The target is CB1 cannabinoid receptor-interacting protein 1 from Psoroptidia, or possibly one domain of it. The site is mostly beta strands with adjoining loops, and mixes hydrophobic, polar and charged side chains.

Target sequence: MSEIGNPCYEMASKTYFACIEINRMKKDGTTIDENAPKICFKRDGQRFDEEFTLKLPVETNYEFLIQIRPPMPVRSVTIRMIDGDETGVKIVDQSSSEDGAMYSFQWDTNNCIPDKKRKRSKLQINILFQDNMKLEIPLQIKFYKADDHNHLQWGQPLKHINFECEQKSGMNCSTIIKKCYL

The starting design, a 63-residue minibinder: MTRAERRRYELYFGAIHVEDGGELRRLWVPFYVPRDEELTRELRRRILRGAAREVAAALRAQR

Folding the sequences together gives this model.
Amino acid sequence: MSEIGNPCYEMASKTYFACIEINRMKKDGTTIDENAPKICFKRDGQRFDEEFTLKLPVETNYEFLIQIRPPMPVRSVTIRMIDGDETGVKIVDQSSSEDGAMYSFQWDTNNCIPDKKRKRSKLQINILFQDNMKLEIPLQIKFYKADDHNHLQWGQPLKHINFECEQKSGMNCSTIIKKCYL
Amino acid sequence: MTRAERRRYELYFGAIHVEDGGELRRLWVPFYVPRDEELTRELRRRILRGAAREVAAALRAQR
């Protein structure tokens, strides 16, 4: 005898974790620049859509590492700037273990211009998993000239960003329920 | 580090518990260990204690 009277309104859910690391690349596009200063971020509070803002130089190449626990196969990744076209990115490295999966791709800021006062840019990273589940990761950014070291190095140095994600049964899009800039 | 260099490491996740705003918060953090090293319980514990201290400090700095 099933518990048919129990409401299905309590949807089963799946919690998973995504962690993003952003590393500056050398101009050759193949090697991490370990001498580059760390990306800094700052709290913007409620003035903008996101609480935190990454501070990035234009004209710069980056590697994104996305680590996911538990391991979940990814079909594709796309990136778009808000009001820009969505662009596919190539997954250039990946690995998996019992603990999780890692995917990397490259992105550059060559088509970006420094943001004006009181303006922020938004980057959206869209991850499509093999089971058609989607994760949309918004990053709020302030772009600076590449040589604007005073602004770029002011703030808290970023190691990575942790996202706690939830997918409710019957839905193909995950919700970020917690994020932590670290 | 190159892709070939990264292959010498194995990806792990561990849970840490850190205080954030007076509440205890559980986070899963990734870490890498060279493939030729055994991830013993003691090594995992040391890595996660260090990560927990770093994360706690980062959260305090944001307030």

Every structure and outcome here comes from a computer prediction, and none from an experiment. Each mutant carries substitutions in the binder and is compared with the baseline, the best design so far.

## Mutant 1: Arg6→Ile + Tyr32→Phe + Arg44→Met

Arg6, in the first helix, forms salt bridges with target Glu63 and Asp93. Tyr32, in the second strand, hydrogen-bonds to target Gln67, and Arg44, in the second helix, pairs with target Asp99. By the model, this mutant is far less likely to bind. It cannot be placed reliably, perhaps because all three substitutions remove polar groups the interface uses.

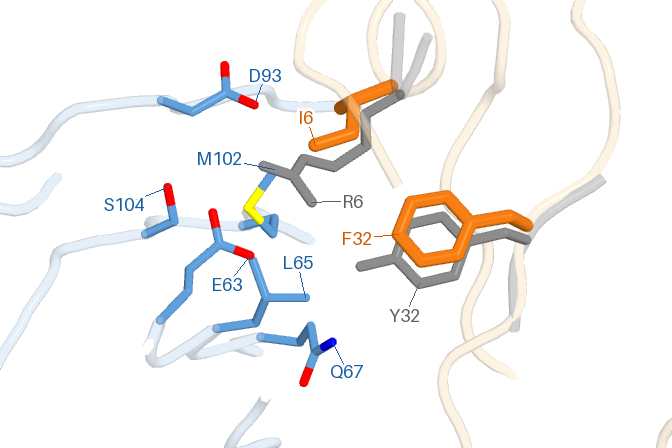
Arg6→Ile + Tyr32→Phe overlaid on the baseline pose, with old side chains gray, new ones orange, and target residues including Glu63, Gln67 and Asp93 blue. In every panel, a dashed line is a polar contact in that particular model; the description keeps to bonds found in a majority of the models.

## Mutant 2: Thr2→Gly + Glu10→Arg

Thr2 has no stable contact, and Glu10, in the first strand, grazes target Ser97. The modelled interaction gets stronger, making this the baseline. Arg10 rests against that serine, while Gly2 brushes target Ile32 and Glu34. Positive charge may suit this acidic neighbourhood, though either substitution could be responsible.

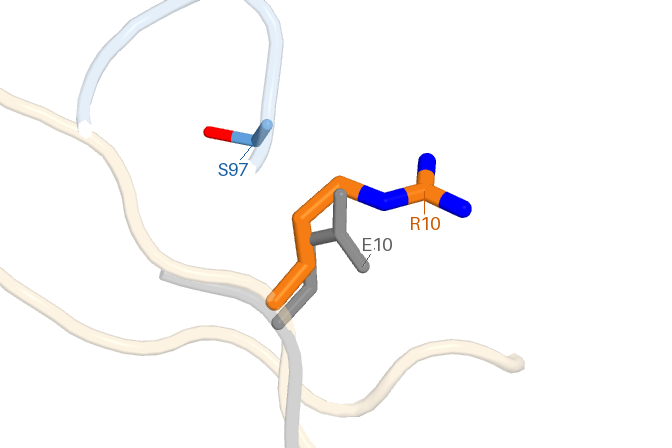
Glu10→Arg beside target Ser97.

## Mutant 3: Arg6→Leu + Phe13→Ile

Arg6 holds its salt bridges, while Phe13, in the first strand, lies across target Gln67, Ile68, Arg69, Asp99 and Gly100. Predicted binding becomes far less likely, and no dependable pose emerges. Losing the charge, the broad aromatic ring or both could explain it.

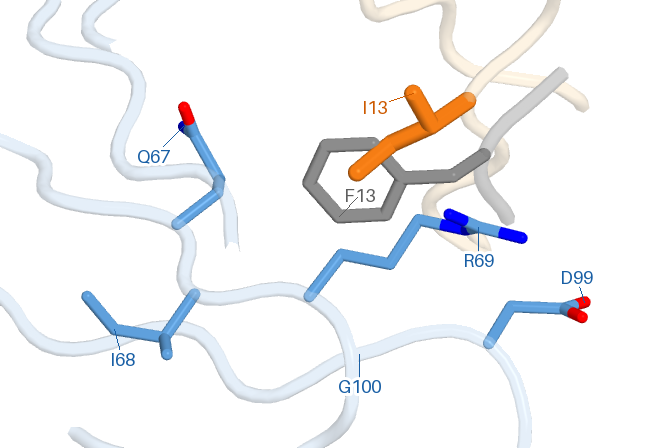
Phe13→Ile among target Gln67, Ile68 and Arg69.

## Mutant 4: Tyr32→Trp + Arg63→Gln

Tyr32 hydrogen-bonds to target Gln67, and the terminal Arg63 has no lasting partner. The model finds this mutant more likely to bind, so it becomes the baseline. Trp32 keeps the bond and reaches target Met102, although binder Arg10 loosens from target Ser97. The larger ring, offering both a hydrogen-bond donor and hydrophobic surface, is the likelier contributor.

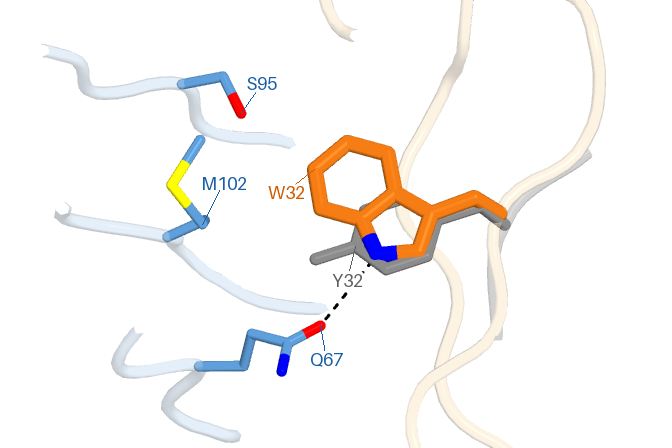
Tyr32→Trp with target Gln67, Ser95 and Met102.

## Mutant 5: Tyr12→His + Asp36→Thr

Tyr12, in the first strand, leans on target Asp99; Asp36 sits in a loop without regular contact. The modelled interaction is about unchanged, and the baseline stays. His12 hydrogen-bonds to target Asp99 while binder Phe13 loses its backbone bond there, possibly an even trade.

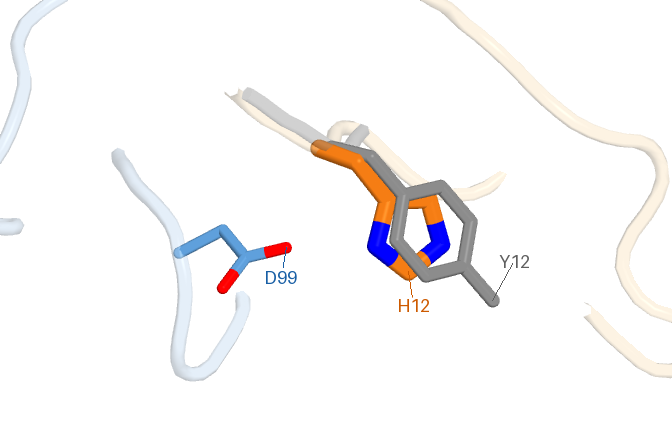
Tyr12→His beside target Asp99.

## Mutant 6: Arg6→Thr + Leu27→Met

Arg6 bridges target Glu63 and Asp93, and Leu27, in the second strand, skims target Cys180 and Leu182. The modelled interaction weakens. Thr6 hydrogen-bonds to target Asp93 and touches target Met102, and Met27 settles against the cysteine. These contacts probably cannot replace the salt bridges.

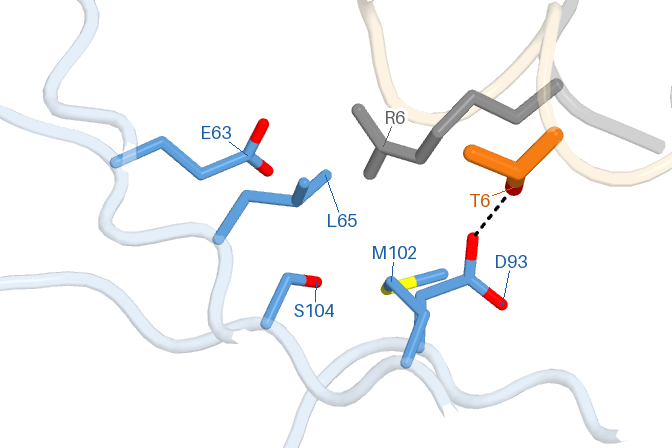
Arg6→Thr near target Glu63, Asp93 and Met102.

## Mutant 7: Arg25→Glu + Ala58→Ser

Arg25, in the second strand, lies on target Cys180 near the like-charged target Lys178. Ala58, in the second helix, touches target Leu182 and makes a backbone bond to target Gln156. Predicted binding holds level, and neither substitution is kept. Glu25 forms a salt bridge with the lysine and Ser58 adds a hydrogen bond to the glutamine, which loses contact with binder Gln62. New polar bonds may only repay the cost of shedding water.

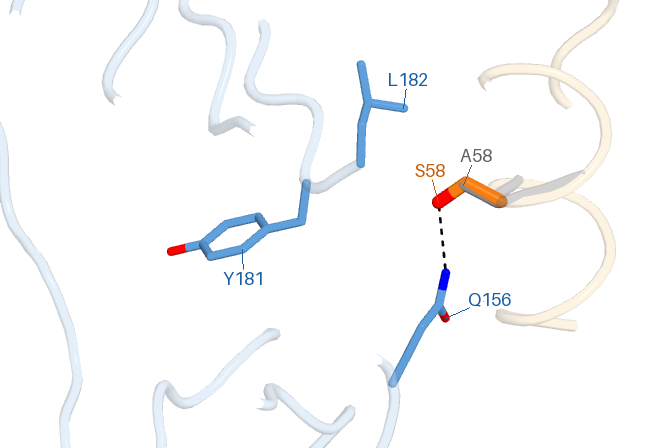
Ala58→Ser with target Gln156, Tyr181 and Leu182.

## Mutant 8: Ala15→Leu + Arg25→Glu

Ala15, in the first strand, has no steady partner, and Arg25 sits near target Lys178. The model sees no real difference. Leu15 stays uninvolved and Glu25 again pairs with the lysine, suggesting that this bridge brings little net benefit.

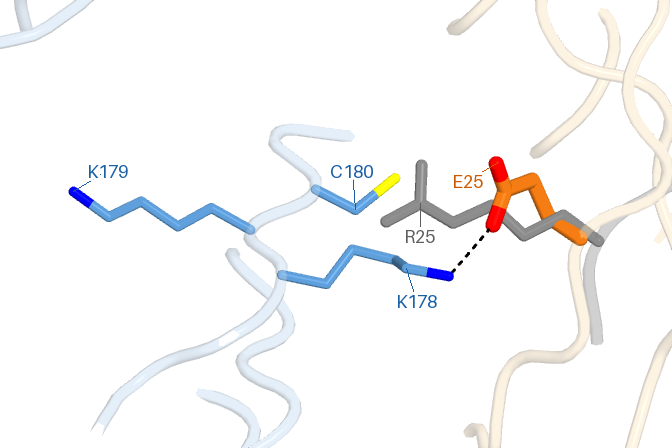
Arg25→Glu with target Lys178, Lys179 and Cys180.

## Mutant 9: Arg45→Glu + Ala58→Ser

In the second helix, Arg45 makes no consistent contact, while Ala58 meets target Gln156 and Leu182. By the model, binding is about as likely as before. Ser58 again gains a bond to the glutamine as binder Gln62 loses contact with it, and the effects may cancel.

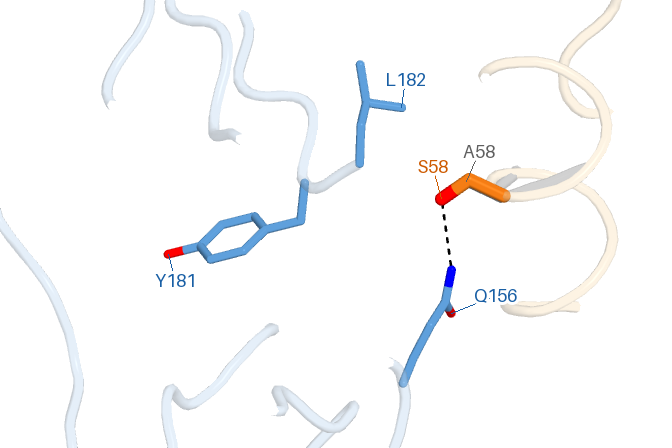
Ala58→Ser beside target Gln156 and Leu182.

## Mutant 10: Arg25→Glu + Val29→Ile + Ala58→Ser

Arg25 and Ala58 rest on target Cys180 and Leu182 respectively, and Val29, in the second strand, just reaches target Asn162. The modelled interaction stays level, leaving the baseline in place. Glu25 touches target Lys178 without a salt bridge, Ile29 brushes target His160 and Asn162, and Ser58 repeats its trade. Little new surface seems to be buried.

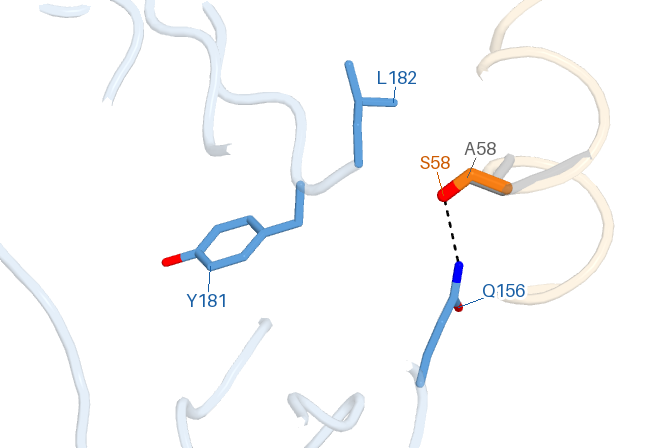
Ala58→Ser near target Gln156, Tyr181 and Leu182.

## Mutant 11: Arg10→Glu + Leu27→Gln

Both old contacts are light: Arg10 with target Ser97, and Leu27 with target Cys180 and Leu182. The model rates this mutant less likely to bind. Gln27 hydrogen-bonds to target Asn162, but binder Trp28 loses its backbone bond there. That disruption, or restoring negative charge at position 10, may be the cause.

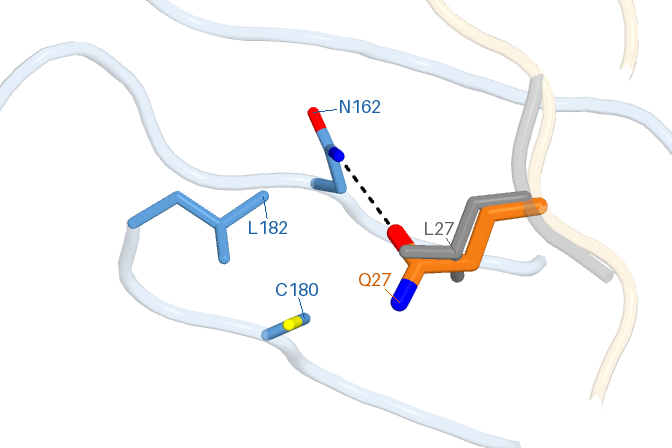
Leu27→Gln with target Asn162, Cys180 and Leu182.

## Mutant 12: Gly2→Ser + Tyr12→Val + Trp28→Met

Gly2 grazes target Ile32 and Glu34, Tyr12 meets target Asp99, and Trp28, in the second strand, lies against target Phe17 and Arg69. Predicted binding hardly moves. Ser2 and Val12 make less contact, but Met28 preserves the packing and the backbone bond to target Asn162. A flexible hydrophobic side chain can apparently stand in for this ring.

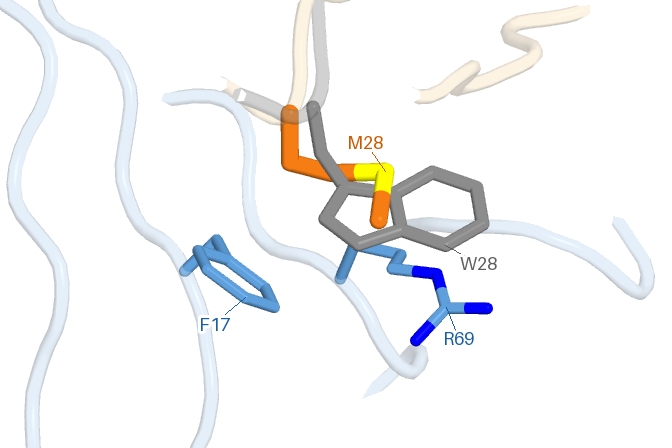
Trp28→Met beside target Phe17 and Arg69.

## Mutant 13: Pro30→Tyr + Glu54→Lys

Pro30, in the second strand, nestles against target Cys19 and Gln67. Glu54, in the second helix, forms a salt bridge with target Lys159. The modelled interaction gets far weaker, with no trustworthy pose. Tyrosine may be too bulky here, and Lys54 would face a like charge; their effects cannot be separated.

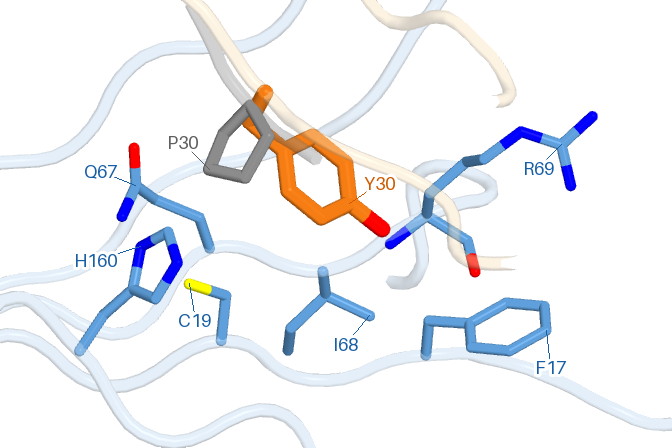
Pro30→Tyr overlaid on the baseline pose, near target Phe17, Cys19 and Gln67.

## Mutant 14: Tyr12→His + His17→Glu + Val29→Ile

Tyr12 leans on target Asp99, His17 in the first strand has no stable contact, and Val29 skims target Asn162. Binding becomes more likely by the model, and all three substitutions enter the baseline. His12 hydrogen-bonds to the aspartate, Ile29 lightly meets target His160, Asn162 and Leu182, and Glu17 finds no partner. His12 and Ile29 each appear in earlier neutral mutants, so the contacts do not clearly explain the gain.

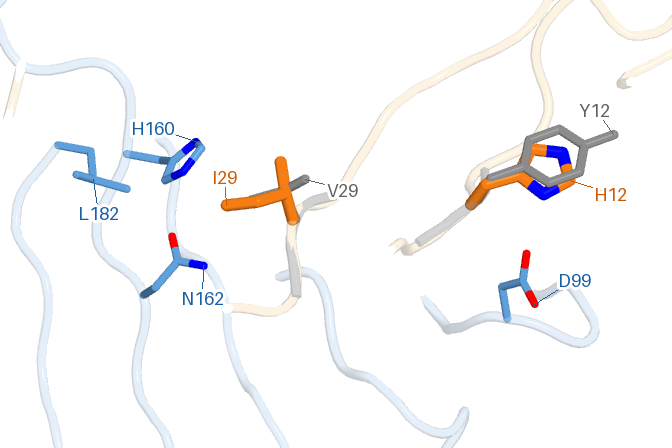
Tyr12→His + Val29→Ile with target Asp99, His160, Asn162 and Leu182.

## Mutant 15: Gly2→Asn + Arg25→Tyr

Gly2 brushes target Ile32. In this baseline, Arg25 hydrogen-bonds to the backbone of target Lys179 and lies on target Cys180. The predicted likelihood of binding falls sharply, and the model cannot settle on a pose. A rigid ring may fit poorly where arginine and glutamate both fit, though Asn2 could also contribute.

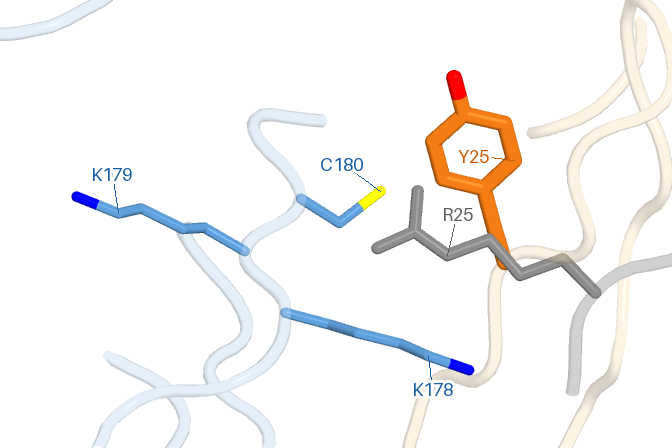
Arg25→Tyr overlaid on the baseline pose, with target Lys178, Lys179 and Cys180.

## Mutant 16: Phe13→Leu + Leu59→Ile

Phe13 covers target Gln67, Ile68, Arg69 and Gly100, and Leu59, in the second helix, touches target Leu182. The result is a weaker modelled interaction. Leu13 no longer reaches target Ile68, and binder Trp32 loses its bond to target Gln67, although Ile59 adds contact with target Cys180. Leucine probably fills the patch less fully than phenylalanine.

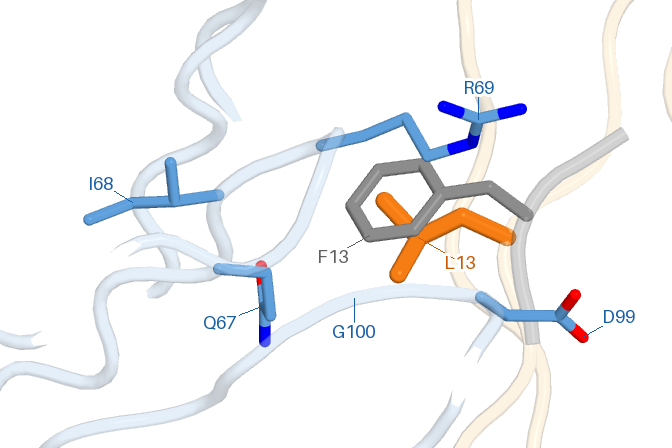
Phe13→Leu among target Gln67, Ile68, Arg69 and Gly100.

## Mutant 17: Arg3→Glu + Arg6→Gln + Ala61→Met

In the first helix, Arg3 rests on target Val92 and Asp93, and Arg6 bridges target Glu63 and Asp93. Ala61, in the second helix, grazes target Gln156. This mutant is far less likely to bind, by the model. Glu3 scarcely reaches the aspartate and Gln6 retains only contact with target Leu65, while Met61 lies against target Gln156. Removing positive charge opposite an acidic patch is the likely cost.

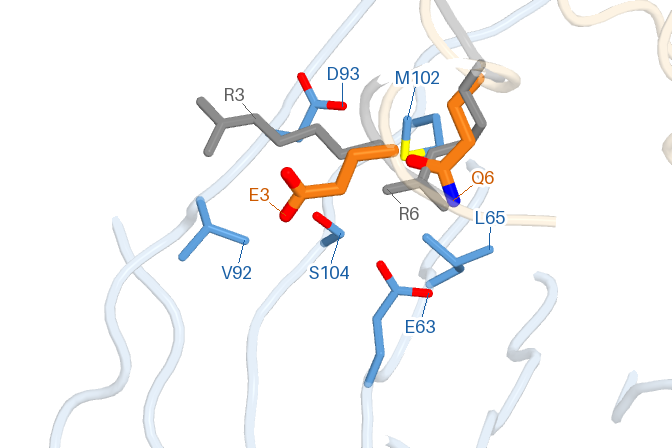
Arg3→Glu + Arg6→Gln near target Glu63, Leu65, Val92 and Asp93.

## What the predictions favor

Mutant 14 is the best design overall, and by the model it is far more likely to bind than the start. It carries Thr2→Gly + Glu10→Arg + Tyr12→His + His17→Glu + Val29→Ile + Tyr32→Trp + Arg63→Gln.

Final sequence: MGRAERRRYRLHFGAIEVEDGGELRRLWIPFWVPRDEELTRELRRRILRGAAREVAAALRAQQ

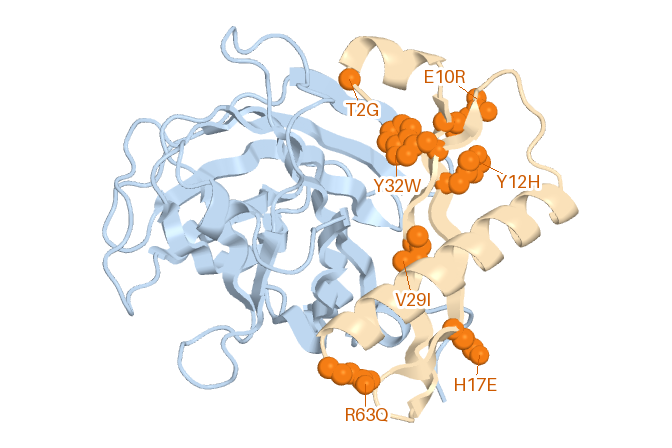
The final complex, with the target pale blue, the binder pale orange, and side chains that differ from the start as orange spheres.

Because substitutions come in groups, the preferences at single positions are inferences. The predictions favor positive charge on the binder's first helix, especially Arg6 opposite target Glu63 and Asp93; every mutant replacing it fares worse. Around target Gln67, they favor close packing by the binder's strands: aromatic Phe13, compact Pro30, and Trp32 with its ring and hydrogen bond. Binder position 28 accepts either tryptophan or methionine.

The best design also keeps salt bridges from binder Arg44 and Glu54 to target Asp99 and Lys159, respectively. Binder Leu11 lies against target Met102, binder Val55, Ala58 and Leu59 cover target Leu182, and binder Gln62 meets target Phe41 and Phe52, though most of these positions are untested.

The changes to avoid, by the model, are removing or reversing paired charges, shrinking Phe13, and putting bulky rings at binder positions 25 or 30. Extra polar bonds to target Lys178 or Gln156 bring no clear predicted gain.